# Reading a minibinder interface: a putative PIN family toxin

The target is a putative PIN family toxin component of a toxin-antitoxin system from the Bacteroidota/Chlorobiota group, possibly a single domain of the protein.

Target sequence: MPLKKIILDTNLWISHLISERLIQLDALLANNQVKLIFSEQLLEEFVLVAQRSKFQKYFAAEDIQDLLAVFDTFGAMVEVKSEVDICRDPKDNFLLAMAKDSEADFLITGDKDLLVLKQFEETEILTFTDFIHFMMPE

Starting binder, 70 residues: QREREREERLLELFREARRRYRRIFRRFLEDNKDDDGDEEDIIEFGLLLFLFMLATAAKSFLREERRRRQ

Co-folded model of the target and the binder:
Amino acid sequence: MPLKKIILDTNLWISHLISERLIQLDALLANNQVKLIFSEQLLEEFVLVAQRSKFQKYFAAEDIQDLLAVFDTFGAMVEVKSEVDICRDPKDNFLLAMAKDSEADFLITGDKDLLVLKQFEETEILTFTDFIHFMMPE
Amino acid sequence: QREREREERLLELFREARRRYRRIFRRFLEDNKDDDGDEEDIIEFGLLLFLFMLATAAKSFLREERRRRQ
């Protein structure tokens, strides 16, 4: 099965961390079926967030340096240059721009404003459940 | 087979990293439970911990793969 480039809507990141609801993603990453797309803009933002004093007592400075390992193993980074103005929410427009500039195969989200589009350019927009059904049919 | 062993090891590393950062997130929520104005902080911290979870698993895996090649 060919490698799929996917964007995981940030709204789903906390669910993946906290619950086992999205744990099938781990298997897809581990067997090289998917590659996560991240934006350079988002990573730069989280480096600044990690440096806030209220957060620093929860992790080591080395953890910030290790963020780059994600891209060598599980993902790729895109510099988002396109401007999209389809959705009311700028975050949703940024995800669409990211999909365009990375040529992502899938944008995975629970957001109805994105889901109603079904597809944007070459990117299919679907829920995590539907994505897993596609990747792991029983 | 080696691919199956590699996959299983990476899944173990994911489980270990998820436990670590889930515990950290739970601690953060307890430390800040009386602070109603911090919804954005909770969201941003949770997103950051997701990235750390992936990074920790990736770093451990790359280090182990490097040792096997030696």
């Amino acid at each position: 099965m060919p490698l799929k480039k996917i964007i995981l809507d940030t709204n789903l990141w906390i669910s993946h961390l906290i619950s086992e609801r999205l744990i099938q993603l781990d298997a897809l990453l581990a067997n090289n079926q998917v590659k996560l797309i991240f934006s350079e803009q988002l990573l730069e933002e989280f480096v600044l967030v990690a440096q806030r004093s209220k957060f620093q007592k929860y992790f080591a400075a080395e953890d910030i340096q290790d963020l780059l390992a994600v891209f060598d193993t599980f993902g790729a980074m895109v510099e988002v240059k396109s401007e999209v103005d389809i959705c009311r929410d700028p975050k949703d427009n940024f995800l669409l721009a990211m999909a365009k500039d990375s040529e992502a195969d899938f944008l995975i989200t629970g957001d109805k404003d994105l889901l109603v589009l079904k597809q944007f350019e070459e990117t299919e927009i679907l829920t995590f459940t539907d994505f897993i059904h596609f990747m792991m049919p029983e | 087979q080696r691919e199956r062993e590699r996959e299983e090891r990476l899944l173990e590393l994911f489980r270990e990293a998820r436990r670590r950062y889930r515990r950290i997130f739970r601690r953060f929520l307890e430390d800040n439970k009386d602070d109603d104005g911090d919804e954005e902080d909770i969201i941003e911290f949770g997103l950051l911990l997701f990235l750390f979870m992936l990074a920790t698993a990736a770093k451990s895996f790359l280090r182990e793969e490097r040792r096997r090649r030696q």

The site is mostly helical. It includes nonpolar target residues such as W13, I14, L17, F46, F55, F59, L67 and F74, along with charged ones such as D26, R52, K54 and D66. The binder meets it with two helices. All structures and outcomes here are computed, and real binding may differ.

Each trial mutates the working design, meaning the best so far, and is compared with it. Mutations always belong to the binder.

## Trial 1

Problem: What happens with L11F/L49W, which puts an aromatic ring in each helix?

Solution: The design ranks far lower and is dropped. Binder L11 originally lies against target D26 and A30, while binder L49 only grazes target L17. The mutant cannot be placed on the target with confidence, so its contacts are unknown. The larger side chains may crowd the interface or disturb the binder's fold, but either could be responsible.

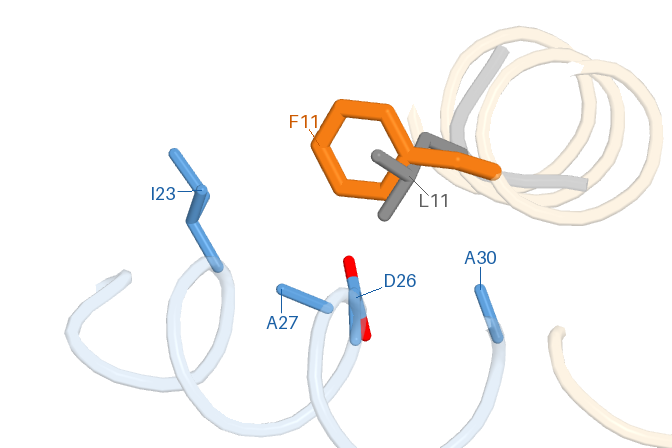
L11F beside target I23, D26, A27 and A30, with the old side chain gray, the new one orange and target residues blue. Dashes in these pictures mark polar contacts in a single prediction; the text goes by what most predictions agree on, which may be fewer bonds.

## Trial 2

Problem: How does F14L/L47Q, with a smaller side chain in helix 1 and an amide in helix 2, compare?

Solution: It is predicted to bind more tightly and becomes the working design. Binder L14 still touches target D26 and F74, though no longer L29. Binder Q47 keeps leucine's packing against target T10, W13, I14 and F46, and adds a hydrogen bond to the T10 backbone. Glutamine plausibly suits this spot because its stem can pack while its tip finds a polar partner. The two mutations share the credit.

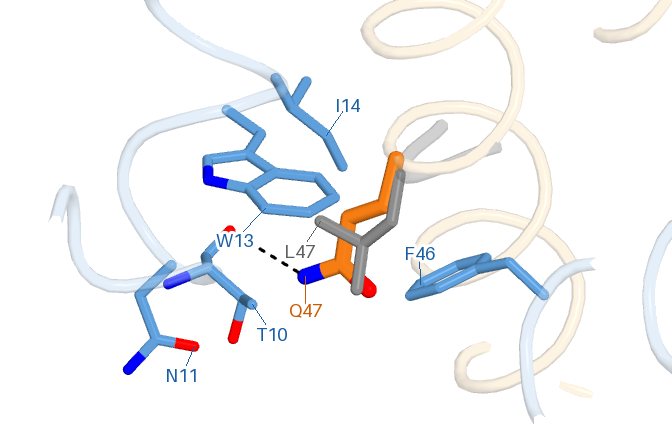
L47Q with target T10, N11, W13, I14 and F46.

## Trial 3

Problem: What follows from shortening a loop residue and a helix 2 residue with K33A/L48V?

Solution: The ranking is essentially unchanged, and the working design stays. Binder position 33 has no lasting target contact as either residue. Binder V48 retains leucine's neighbours, target F46, A50 and F59, and also reaches V49. In this combination, the nonpolar patch appears to accept a shorter side chain.

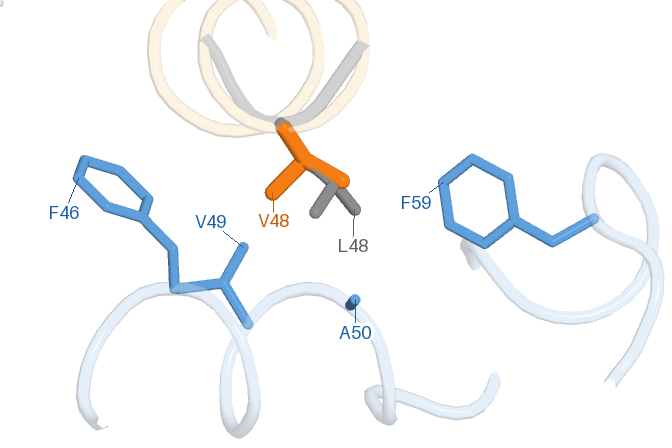
L48V among target F46, V49, A50 and F59.

## Trial 4

Problem: How does the binder fare with R18H/G46I, one mutation per helix?

Solution: It is a much poorer predicted binder and is set aside. Binder R18 forms a salt bridge with target D26 and a hydrogen bond to the H16 backbone. Histidine touches target L22 and hydrogen-bonds to D26, but loses both original interactions, probably because it is shorter and mostly uncharged. Binder I46 presses on target I14, which glycine only brushes, so added bulk may contribute too.

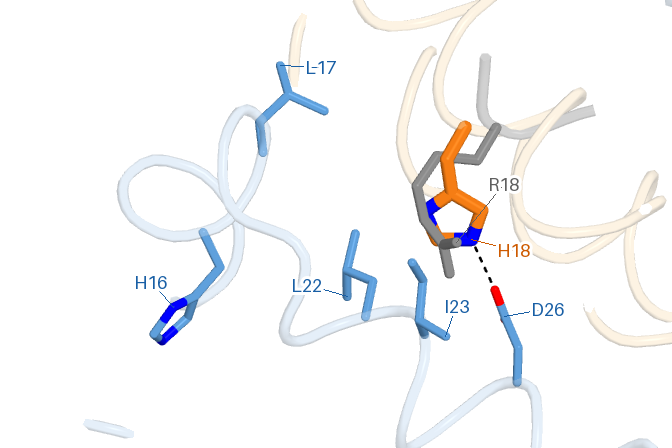
R18H with target H16, L17, L22, I23 and D26.

## Trial 5

Problem: What does E7F/I43L/F52V do, adding a ring in helix 1 and removing one in helix 2?

Solution: It ranks about level, so nothing is carried forward. Binder F7 adds target A27 to its contacts with A30 and N31, while binder L43 loosens against target I14. Binder V52 keeps target D63 but loses phenylalanine's reach to F59, I64 and L67. Either that packing is dispensable or gains elsewhere offset its loss.

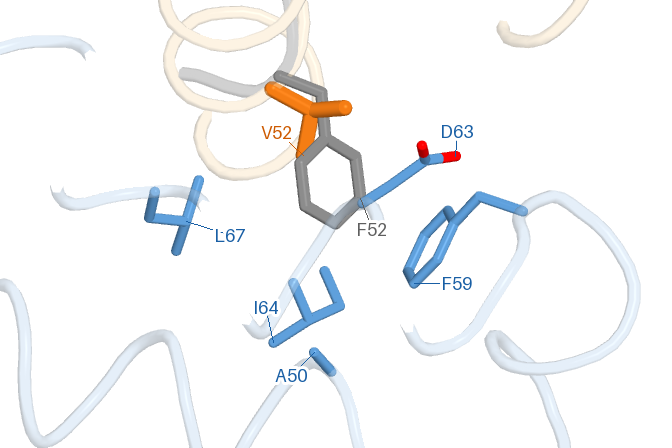
F52V near target A50, F59, D63, I64 and L67.

## Trial 6

Problem: R22M/F45E removes a charge from helix 1 and adds one to helix 2. What is the effect?

Solution: Predicted binding is much weaker, and both mutations are discarded. Binder M22 packs against target L17 and I18 but cannot keep arginine's salt bridge to E20. Binder F45 nestles among target F55, Y58 and F59, whereas glutamate touches only F55. A carboxylate is probably a poor partner for this aromatic cluster, although the lost salt bridge may also matter.

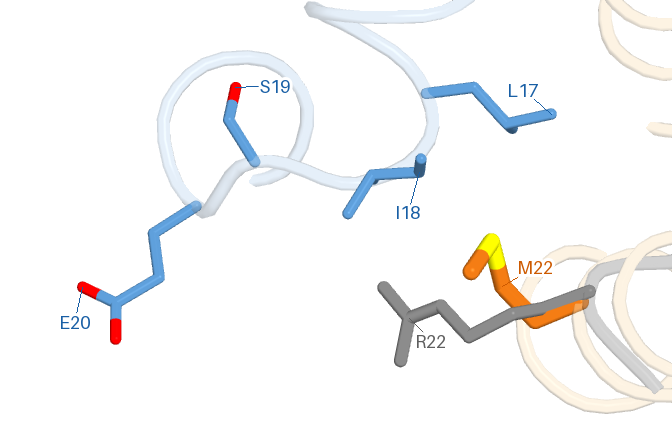
R22M with target L17, I18, S19 and E20.

## Trial 7

Problem: Where does L11I/L14V/L48R rank, with β-branched residues in helix 1 and arginine in helix 2?

Solution: It ranks far lower, leaving the working design in place. Binder I11 shifts from target D26 to A27 and A30, and binder V14 loses target F74. Binder R48 lies against target F46, V49 and F59 without a salt bridge. An unpaired charge on a nonpolar patch is a likely cost, and β-branched residues also favor helices less than leucine does.

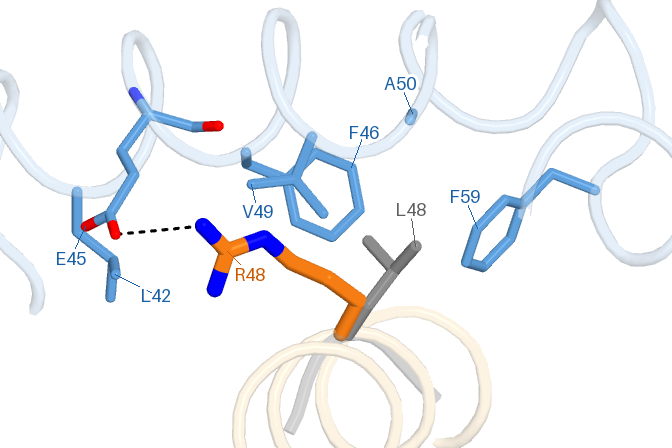
L48R with target L42, E45, F46, V49, A50 and F59.

## Trial 8

Problem: What comes of Q47R/L48M/L62Q, all in helix 2?

Solution: Predicted binding stays about the same, and the mutations are not kept. Binder R47 preserves the bond to the target T10 backbone and adds hydrogen bonds to T10 and N11, but approaches the like charge of target K91. Binder M48 trades target F46 for V49 and F55. Binder Q62 leaves target D72, touching A69 and hydrogen-bonding to T73. Repulsion may cancel the benefit of the new bonds.

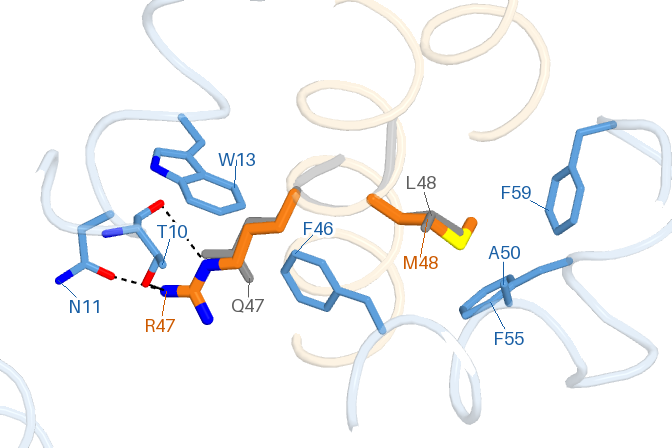
Q47R and L48M with target T10, N11, W13, F46, A50, F55 and F59.

## Trial 9

Problem: How does E12R/R20K/F50S compare, changing charged residues in helix 1 and a ring in helix 2?

Solution: This is a better predicted binder and becomes the working design. Binder position 12 makes no steady target contact before or after, and K20 loses arginine's salt bridge to target D63. Binder F50 packs on target L8, W13 and H16; serine keeps only W13 but hydrogen-bonds to its backbone. Binder R18 also settles against target L17 and I23. A small polar side chain may fit better at 50, though its effect is not isolated.

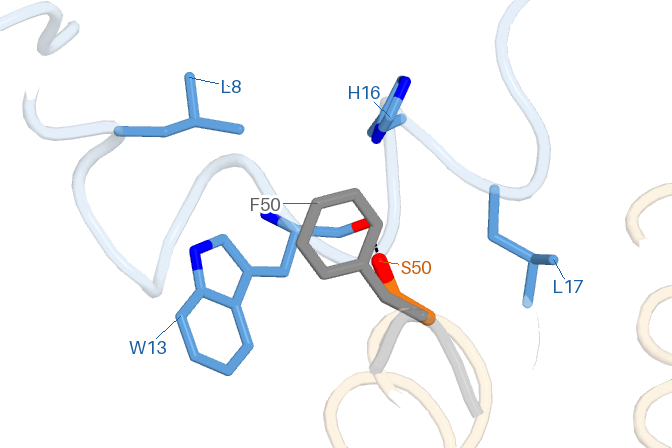
F50S with target L8, W13, H16 and L17.

## Trial 10

Problem: What is the result of Y21W/I43L/L48V, which enlarges a helix 1 ring and reshapes helix 2 side chains?

Solution: The design ranks lower and is dropped. Binder Y21 only skims target L17 and D63, while tryptophan packs against F59 and D63. Binder position 43 remains marginal at target I14, and V48 exchanges target A50 for V49. Binder D41 also loses its salt bridge to target R52. The new packing may come at the expense of the surrounding fit.

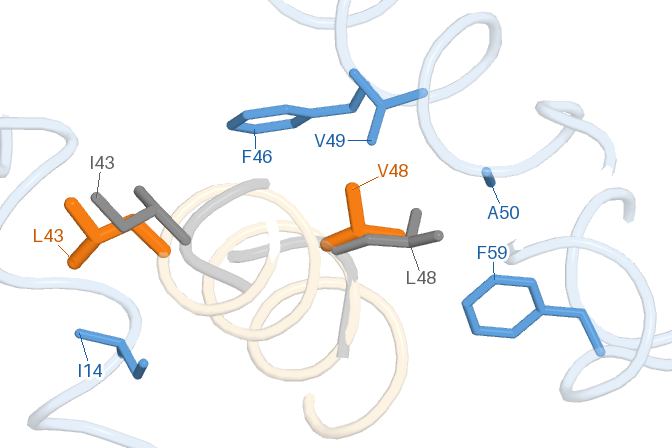
L48V and I43L with target I14, F46, V49, A50 and F59.

## Trial 11

Problem: Y21F/L54N removes a hydroxyl in helix 1 and introduces an amide in helix 2. How does it rank?

Solution: It ranks far lower and is not retained. No reliable bound arrangement emerges, so only the old contacts offer clues. Binder Y21 is barely engaged, whereas L54 packs against target F74. Asparagine, polar and unfavorable in helices, is the likelier cause, but Y21F cannot be excluded.

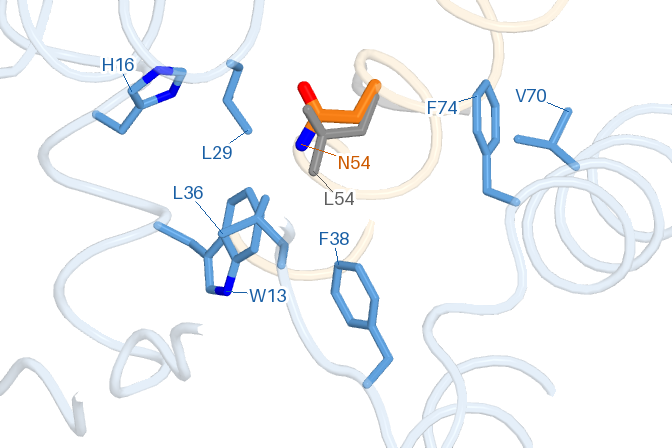
L54N near target W13, H16, L29, L36, F38, V70 and F74.

## Trial 12

Problem: What happens when Y21W/F52M pairs a larger ring in helix 1 with a flexible chain in helix 2?

Solution: The mutant is predicted to bind more weakly, so the working design stands. Binder W21 again meets target F59 and D63. Binder M52 keeps target F59, D63 and L67 but loses I64. Since V52 gives up more packing in trial 5 without an overall penalty, that loss alone is an unconvincing explanation.

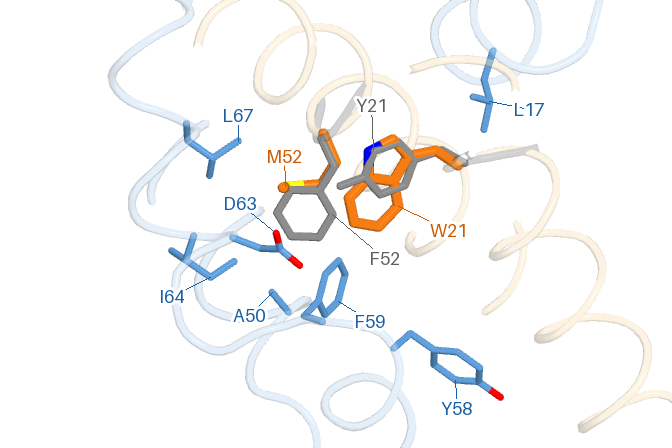
F52M and Y21W with target L17, A50, Y58, F59, D63, I64 and L67.

## Trial 13

Problem: How does E7Q/Y21W/E44Q fare, combining tryptophan with a neutralized glutamate in each helix?

Solution: It is a comparable predicted binder and is not adopted. Binder Q7 keeps target A30 and N31, and W21 packs on target F59 and D63. Binder Q44 replaces the salt bridge to target R52 with a hydrogen bond, retaining V49 and adding F55. The charge at 44 seems dispensable here, and any cost of W21 is absent or offset.

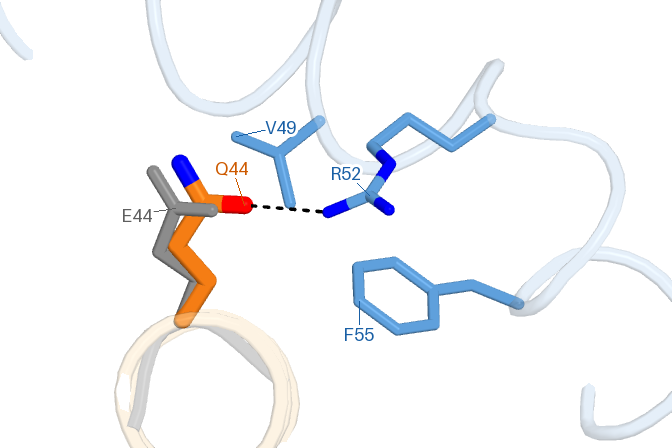
E44Q with target V49, R52 and F55.

## Trial 14

Problem: What does E7Q/L48V, one conservative change per helix, do to the ranking?

Solution: The ranking falls, and neither mutation is kept. Binder Q7 gains a hydrogen bond to target N31, and V48 adds target V49 to F46, A50 and F59. Binder Q47, however, loses target I14. Valine may subtly shift the helix, but the contacts do not clearly explain why this pair falls when trial 3 holds level.

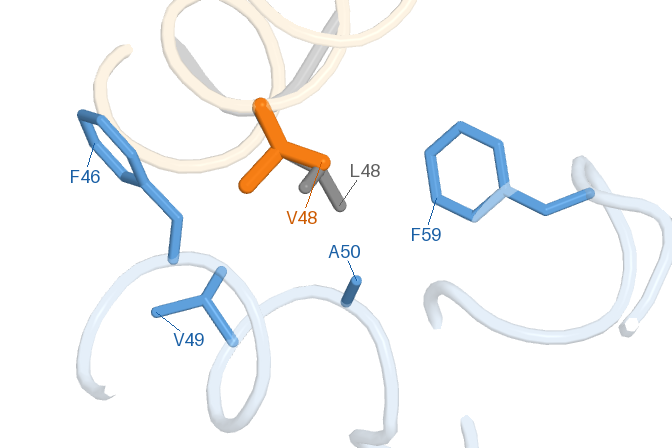
L48V with target F46, V49, A50 and F59.

## Trial 15

Problem: How does Y21W/I43L compare when binder position 48 remains leucine?

Solution: It is a poorer predicted binder and is set aside. Binder W21 moves onto target F59 and D63, while L43 only brushes target N11 and I14. Binder R18 loses target L17, and Q47 loses target I14, suggesting a small rearrangement. The decline seen in trial 10 can therefore occur without L48V.

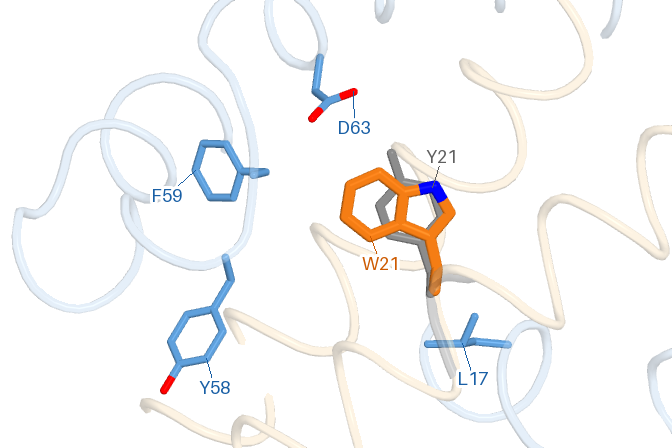
Y21W with target L17, Y58, F59 and D63.

## Trial 16

Problem: What is expected of Y21W/L48V/F52M, where each new side chain can reach the same part of the target?

Solution: Weaker binding is predicted, and the working design remains. Binder W21 contacts target F59 and D63, V48 swaps target A50 for V49, and M52 preserves all of phenylalanine's partners. Binder R18 loses target I23, and Q47 loses target I14. Repacking around target F59 may unsettle contacts farther away.

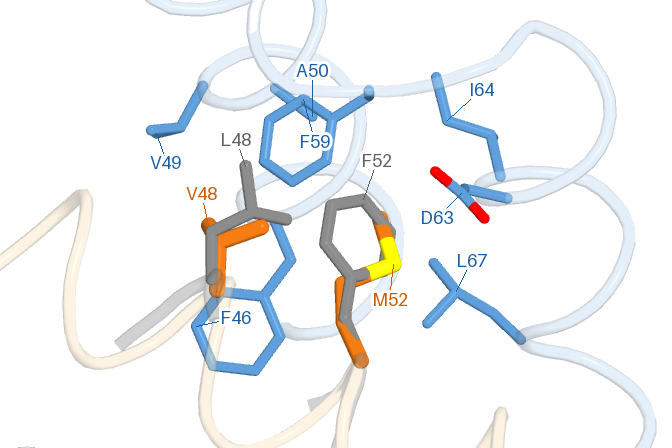
F52M and L48V with target F46, V49, A50, F59, D63, I64 and L67.

## Trial 17

Problem: Where does D31E/I43L/E44Q rank, with a longer acid in helix 1 and modest changes in helix 2?

Solution: It ranks about the same and is not carried forward. Binder E31 keeps the hydrogen bond to target Y58 and now packs against it too. Binder L43 still only grazes target I14. Binder Q44 again trades its salt bridge to target R52 for a hydrogen bond and gains F55. These polar partners appear to accept similar substitutes.

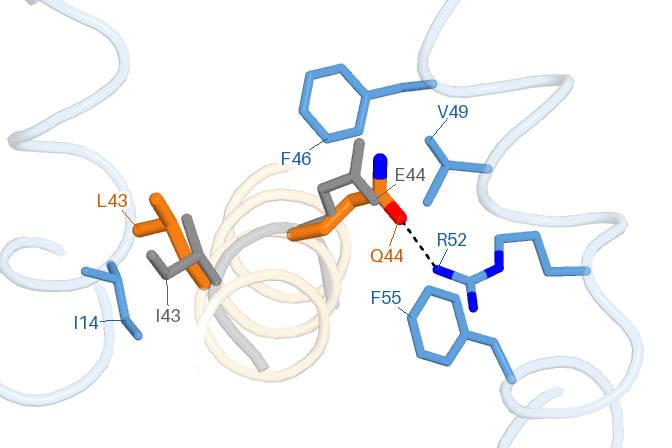
E44Q and I43L with target I14, F46, V49, R52 and F55.

## Trial 18

Problem: How does the design respond to E7Q/D31E/L48V, spread across both helices?

Solution: It is predicted to bind more weakly and is dropped. Binder E31 adds a salt bridge to target K57 and packing on Y58. Binder Q7 loses target A30, and V48 trades target A50 for V49. Binder R18 slips from target L17 and I23, and Q47 from I14. Every L48V combination on this working design ranks lower, which implicates valine without isolating it.

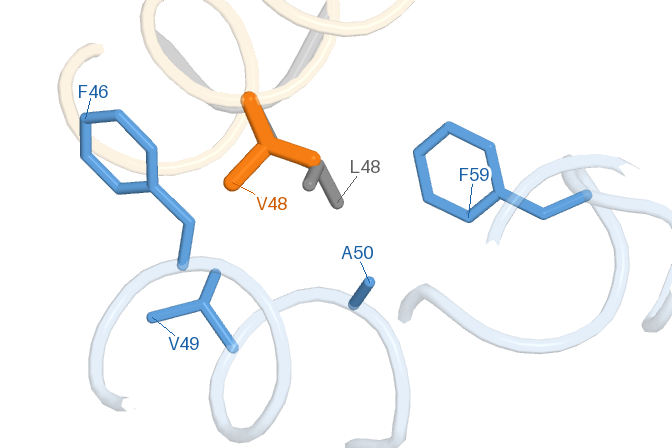
L48V against target F46, V49, A50 and F59.

## Trial 19

Problem: What results from E7T/A58V, which places a β-branched residue in each helix?

Solution: The mutant ranks lower, so the working design is unchanged. Binder T7 hydrogen-bonds to target N31 and the A30 backbone. Binder A58 fits against target A69, T73 and F74; valine keeps F74 but exchanges the others for V70. Neighbouring binder A57 loses target F74. Extra bulk may displace the helix, though threonine could also contribute.

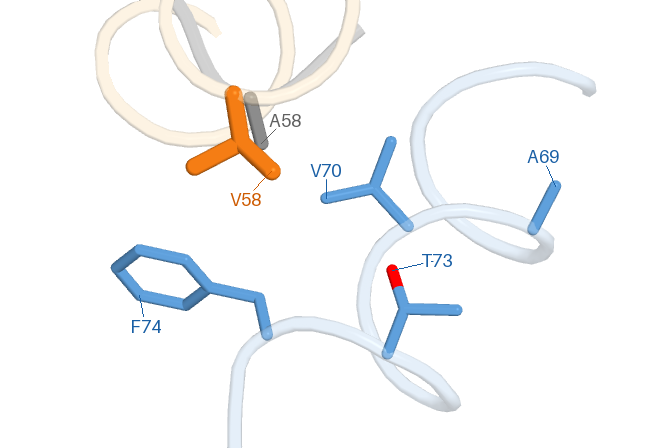
A58V with target A69, V70, T73 and F74.

## The final design

The best design comes from trial 9. It carries E12R/F14L/R20K/L47Q/F50S, ranks higher than the start and has a confidently predicted interface.

Final sequence: QREREREERLLRLLREARRKYRRIFRRFLEDNKDDDGDEEDIIEFGQLLSLFMLATAAKSFLREERRRRQ

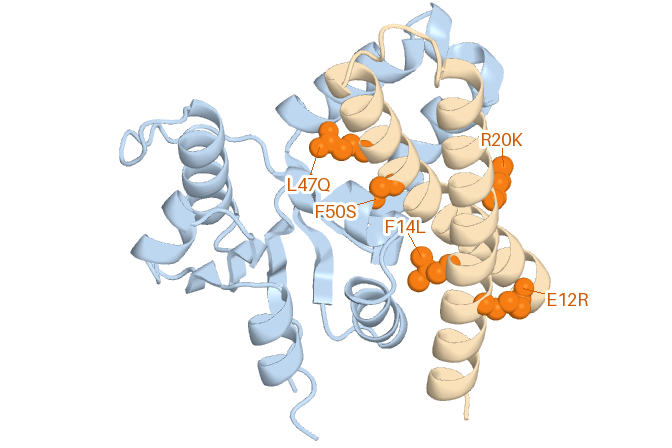
The final complex, with the target pale blue, the binder pale orange and side chains that differ from the start as orange spheres.

## What this target wants

The predictions favor a nonpolar interface with well-placed polar groups, although mutations made together leave each position's role an inference.

Binder F28 and F45 supply rings for the aromatic cluster at target F55 and Y58, while L48, L51 and F52 cover the surface around target F46, F59 and L67. Leucine is the safest choice at 48; position 52 seems more tolerant. Near target F74, the favored design has leucines at 10, 14 and 54 and a small alanine at 58.

Binder R18 and R22 provide long, positive side chains that reach target D26, E20 and nearby backbone. The improvements include glutamine at 47 and serine at 50, which hydrogen-bond to the backbone of target T10 and W13. Binder D41 and K59 add salt bridges, to target R52 and K54 and to target D66 respectively, while position 44 accepts an acid or an amide.

The predictions disfavor combinations that put charge at 45 or 48, asparagine at 54, shorter residues at 18, or extra bulk at 11, 46, 49 or 58. Tryptophan at 21 adds packing without ever improving the rank, so a new contact is best judged alongside what it displaces.